# Swapping side chains on a minibinder for an S1 motif protein

The target, an S1 motif domain-containing protein from Hyphomicrobiales: MNIPTDKIKKCDWSGGKVIKEMVEQTGAKISVEDSGTITIASSDKDAIESAKVRIHQIVDEPEVGEIYKGKVVKVVNFGAFVNFFGPRDGLVHISQLSNERTSQVTDVVNENDDVFVKLIGFDDRGKSKLTMKGINQESGLEESGASESNSKPEKNKQRRKKKD

The starting design, an 85-residue minibinder: GYYLLARFRADDDMYPSILIDDNGRFYHGFTESEEEYEYGYVYPDDEDFVELKDEEEVELFFEYYSDRALRRFRRSLRRWREENQ

This is the structural model for those sequences.
């Protein structure tokens, strides 16, 4: 398995911590060469496959517009934090939890729930913005034509002129 | 009434905002770029604001989105408390 050399830093970001966690979680022996070659060794085929999936999630970047299966890791009154792509968490704002108005986050999701979320962008700090609008939570498929509700609010489009 | 402690610009002239009421409770909602901002006070608008649990939850909100807004929130809250308590 080979990765781009600029992605090697992500695998070794905290002094090999990422690799150590993968070895503990998968049971496979993992080594990374400066050339970008990753060697995965185990007598257990399932451990090798788990390591491949985990490495892919770390070295690849999530794509805006794609839907991911994630896990709710924290609920706050303004939304839910969801782990959706390897170690990455994103926020589903309370307005993005459902096609309908949500009064309380816990009416829709709770901690440790599995959810399907769409990556819709990144904030100024590079944090992932997620939505659950228009996404069937049983199938993980986007419902065509029904997702326009993420547009501008229906507030008055006439310029609200205040005194200048 | 409600006092606007801090906001930042999101997409399309919408401003995610944090307000505080006379009892010191925090609220999150959206304000518009043309909305009058006078001495930090904002006219109450509607039910679209959601009450936040406490100051720690407000800080988490800004830490996720904007360091500049977090610093403004802290400054504004200190000023509000000096004037109201």

The site combines hydrophobic and aromatic target residues (V76, F78, F81, L91, H93) with charged ones (R101, D123, R125, K129). The binder meets it mainly through its third strand, second helix and several loops.

All structures and binding outcomes here are computed predictions, not measurements. Each step swaps binder residues in the baseline, the best design so far.

## Step 1: H28S

The predicted effect of H28S on binding is a large reduction. In the baseline, H28 on the binder's third strand packs against the target's H93 and hydrogen-bonds to it. With serine, the complex cannot be modelled reliably. Serine can hydrogen-bond too, but probably lacks the reach and ring surface needed here. H28 stays.

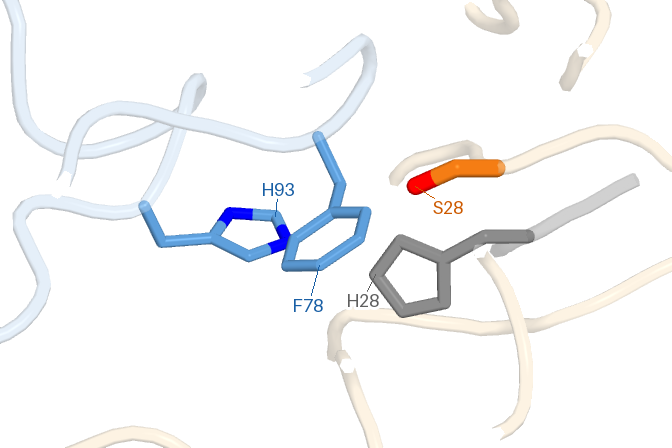
H28S near target F78 and H93, with the old side chain gray, the new one orange and target residues blue. These views use one predicted model apiece and draw its polar contacts as dashes; the text counts only contacts that most of the models share.

## Step 2: M14Y and Y65W

The predicted outcome of M14Y with Y65W is a loss in engagement. The binder shifts, and loop position 14 moves its packing from target K152 to K155. On the second helix, W65 rests against target K129, whereas Y65 lay on L91 and D123. Leaving the hydrophobic L91 may be costly, though either swap could be responsible. Neither is kept.

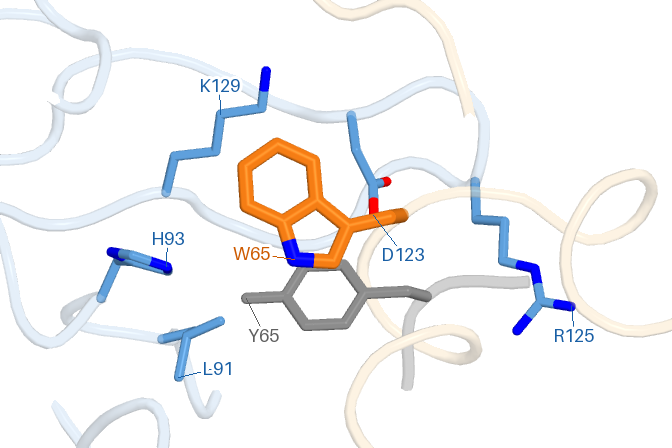
Y65W with target L91, H93, D123, R125 and K129.

## Step 3: E34D and K53P

With E34D and K53P, predicted affinity holds about level. Binder E34, on the first helix, only grazes target R159, and aspartate finds no lasting partner. In a loop, proline packs against target N77, which K53 merely brushed. Binder Y64 gains target G90 while binder E32 loses its packing on K155. These small exchanges may offset one another, and the baseline stands.

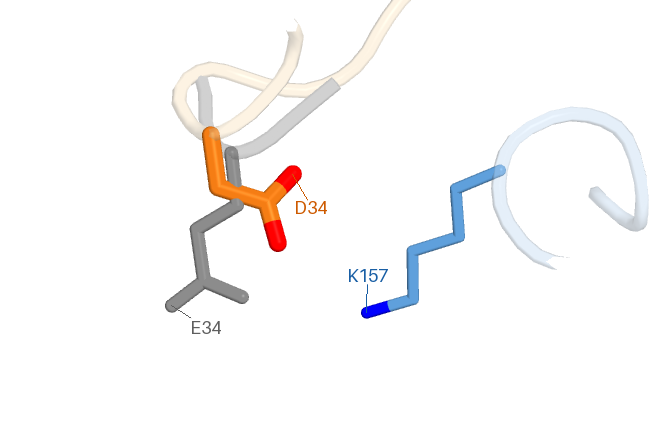
E34D near target K157, with the old binder superimposed on the new pose.

## Step 4: D13S and G29S

In the presence of D13S and G29S, modelled binding appears enhanced. Neither position, in a loop and the third strand respectively, holds a steady target contact before or after, so any benefit looks indirect.

The binder settles differently, adding packing of its D11 on target K129, M14 on H93 and F30 on S95. It gives up packing of E32 on K155 and L52 on N77, along with Y64's hydrogen bond to the L91 backbone. The pair joins the baseline.

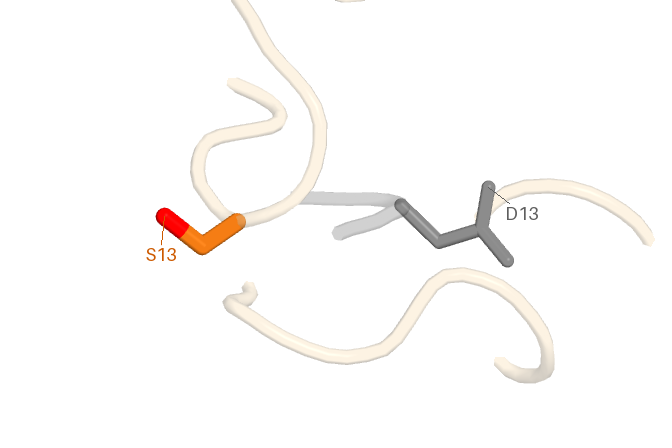
D13S, with the old binder superimposed on the new pose and no target residue near enough to show.

## Step 5: Y43L

Of the baseline and the Y43L variant, the better predicted binder is the baseline. Y43, in a binder loop, packs against target K163, while leucine keeps no stable contact. A broad ring may suit lysine's long hydrocarbon stem better than a shorter, branched side chain does. Tyrosine stays.

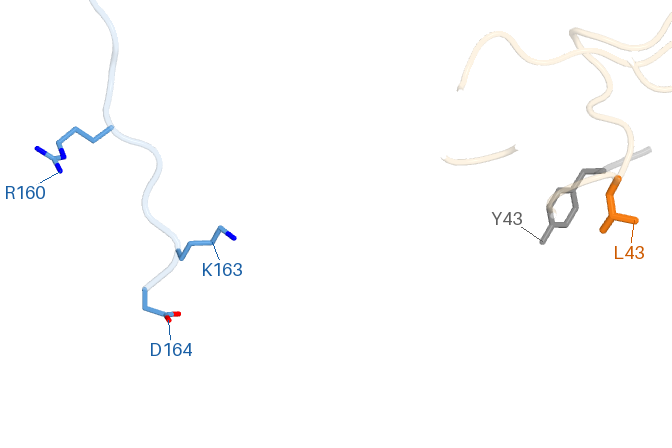
Y43L with target R160, K163 and D164.

## Step 6: T31V

Compared with the baseline, T31V is predicted to enhance affinity. Neither residue at this third-strand position touches the target steadily, but the pose changes and binder L52 regains target N77. Valine replaces threonine's hydroxyl with a methyl group and suits strands, so it may steady the fold. T31V is carried forward.

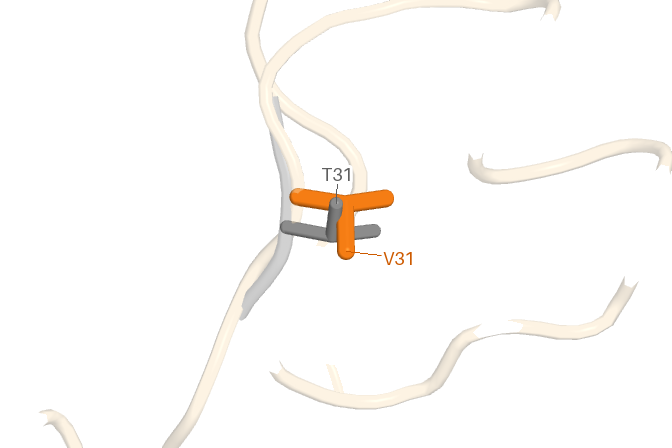
T31V, with no target residue near enough to show.

## Step 7: Y39F and Y64V

The computed effect of Y39F with Y64V is a steep drop in binding, and no dependable pose emerges. Binder Y39, on the first helix, only skims target K161. Y64, on the second, packs against target F81, L91 and K127 and hydrogen-bonds with the backbone at R125 and S128. That makes Y64V the likelier cause, although this pair cannot establish it. Both are discarded.

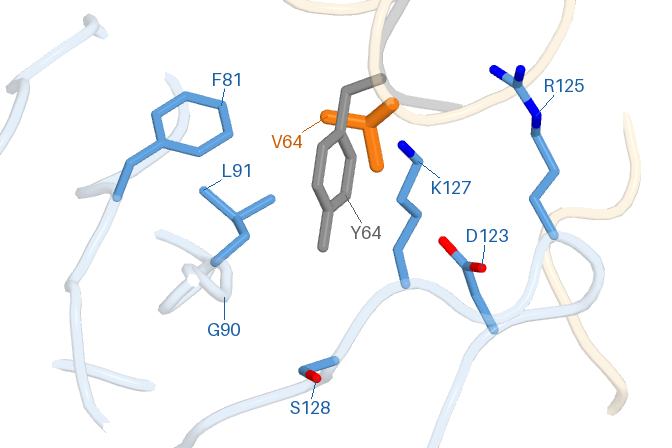
Y64V superimposed on the earlier design's pose, with target F81, G90, L91, D123, R125, K127 and S128.

## Step 8: Y43P and E51P

The expected outcome of the loop swaps Y43P and E51P is weaker engagement. Y43 only brushes target R159 in this baseline, and P43 has no regular partner. P51 preserves the backbone hydrogen bond to target N77. Yet the binder moves, losing L52's packing on N77 and Y64's backbone bond to R125. Proline's rigidity may distort the loops, and the baseline is retained.

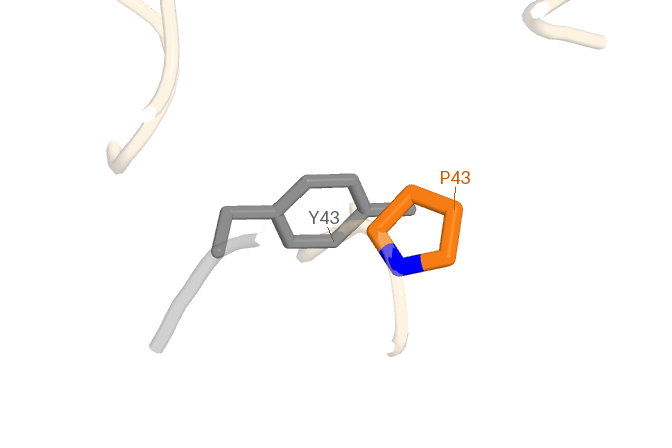
Y43P, with the old binder superimposed on the new pose and no target residue in range.

## Step 9: S13D and E32D

As a result of S13D and E32D, predicted affinity decreases. In this baseline, binder S13 hydrogen-bonds to target K129, and loop residue E32 grazes N150. Neither aspartate keeps a steady contact.

As the pose shifts, binder Y64 regains its bond to the L91 backbone, but R9 and A10 let go of target D124, and D11 leaves D123. An added negative charge near these target aspartates may unsettle the loop, though E32D could contribute. The baseline stays.

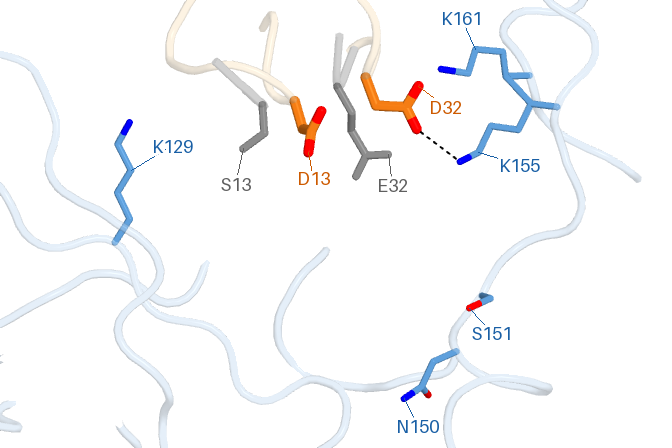
E32D and S13D with target K129, N150, S151, K155 and K161.

## Step 10: E47Q and L60Q

With E47Q and L60Q present, modelled binding appears essentially unaffected. Binder loop position 47 keeps its backbone hydrogen bond to target R101, an interaction needing no side-chain charge, and adds packing there. On the second helix, position 60 trades packing on target K74 for a hydrogen bond to it. Neither swap is adopted.

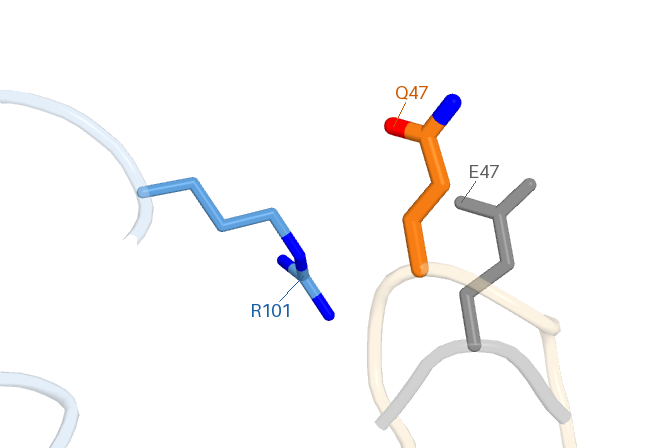
E47Q beside target R101.

## Step 11: Y64V

Between the baseline and Y64V alone, the baseline is by far the better predicted binder. The variant has no trustworthy pose, so this swap is enough to account for step 7. Valine presumably cannot span target F81, L91 and K127, and it has no hydroxyl to offer the S128 backbone. Y64 remains.

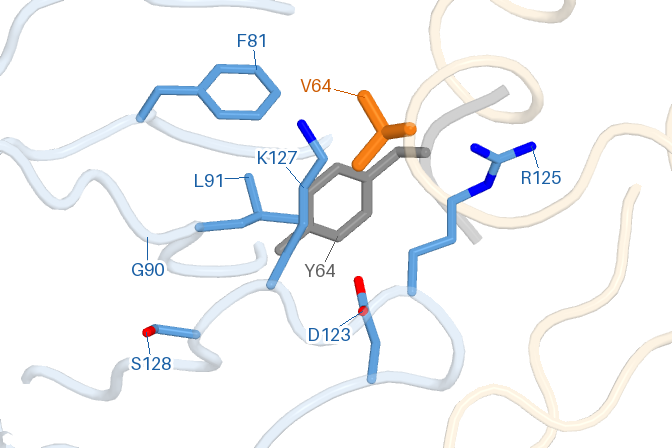
Y64V with target F81, G90, L91, D123, R125, K127 and S128.

## Step 12: D48E and F62Y

Together, D48E and F62Y are predicted to reduce affinity sharply, leaving the binder's placement uncertain. Its loop residue D48 forms a salt bridge with target R101, while F62 on the second helix hardly reaches R125. Glutamate's extra length might spoil the bridge, or the new hydroxyl might disturb the binder's own packing. Both are dropped.

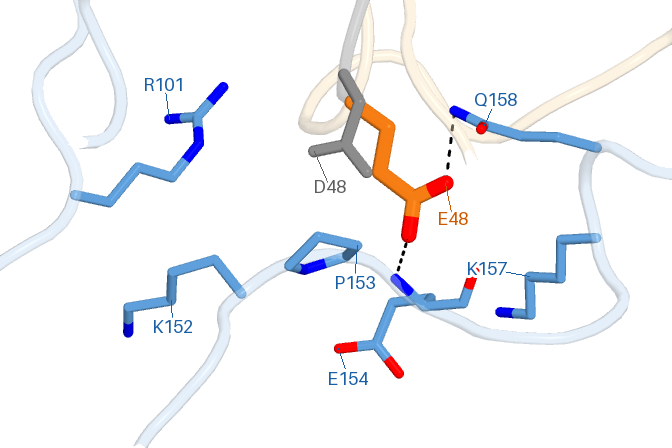
D48E with target R101, K152, P153, E154, K157 and Q158.

## Step 13: M14F and E63R

The predicted effect of M14F with E63R is an improvement. Binder F14 packs on target H93 as methionine did, perhaps with a better ring-to-ring fit. On the second helix, R63 keeps the backbone hydrogen bond to target R125 despite the reversed charge, while L60 loses target K74. The contacts do not reveal which swap helps, and both enter the baseline.

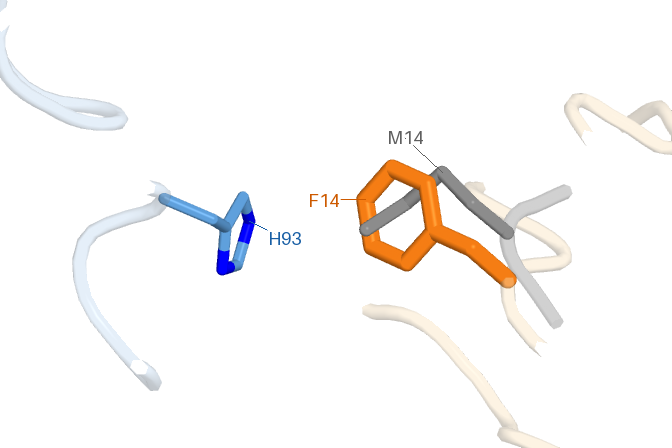
M14F beside target H93.

## Step 14: P44S and F61L

The computed outcome of P44S with F61L is a large loss in engagement. Binder loop residue P44 grazes target K157, and serine holds no contact. On the second helix, L61 still packs on target F78, but without an aromatic ring.

The binder repositions, gaining F14 on target E154 and H28 packing on H93, while A10 loses D124 and D11 loses packing on D123 and K129. A looser loop or a poorer fit against F78 could be responsible. Neither swap is kept.

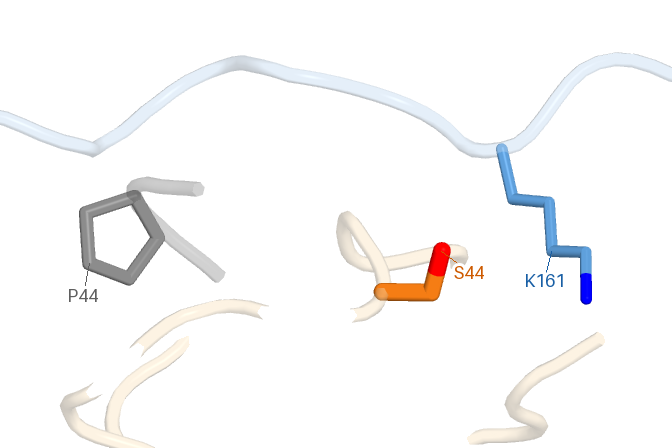
P44S near target K161, with the old binder superimposed on the new pose.

## Step 15: A10E and R63S

Following A10E and R63S, predicted affinity falls steeply. Binder A10 makes a backbone-to-backbone hydrogen bond with target D124. Glutamate instead forms a salt bridge with K129, but sits near the like-charged D123. The pose shifts, breaking binder R9's bridge to D124 and D11's packing on D123 and K129. S63 retains the backbone bond to target R125, so repulsion at position 10 is the more plausible, though unproven, cause. The baseline stands.

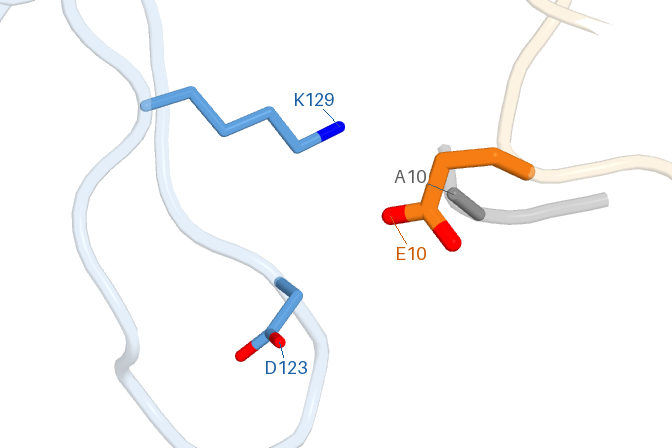
A10E with target D123 and K129.

## What the target asks of a binder

The best design carries D13S, M14F, G29S, T31V and E63R: GYYLLARFRADDSFYPSILIDDNGRFYHSFVESEEEYEYGYVYPDDEDFVELKDEEEVELFFRYYSDRALRRFRRSLRRWREENQ

It is predicted to bind far better than the start, with a confidently modelled interface.

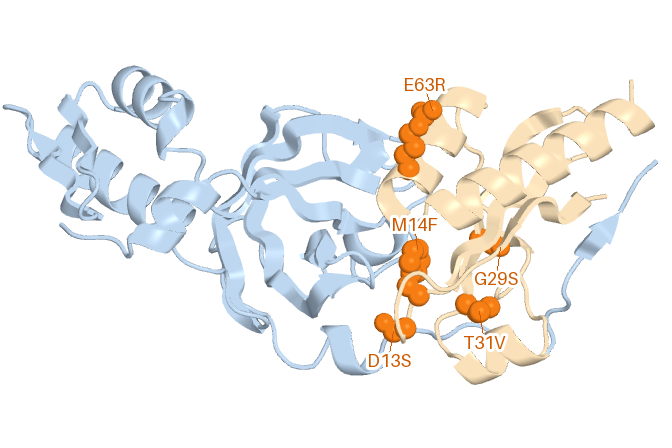
The final complex, with the target pale blue, the binder pale orange and side chains that differ from the start as orange spheres.

The predictions favor rings at the centre of the interface. Single swaps give the clearest support to binder Y64, against target F81, L91 and K127, and H28, hydrogen-bonded to H93. Binder F14 and F30 also cover H93, F61 meets F78, and Y65 meets L91. Further out, Y43 is preferred to leucine and finally rests on target K157.

Around these, the models favor matched polar partners: binder R9 with target D124, D11 and S13 with K129, D48 with R101, and D67 with R125. Positions 47, 51 and 63 hydrogen-bond through their backbones, while valine at 31 seems to help indirectly.

The predictions argue against small side chains at 28 and 64. More tentatively, since these swaps came in pairs, they disfavor acids at 10 and 13, a longer acid at 48, leucine at 61 and tryptophan at 65.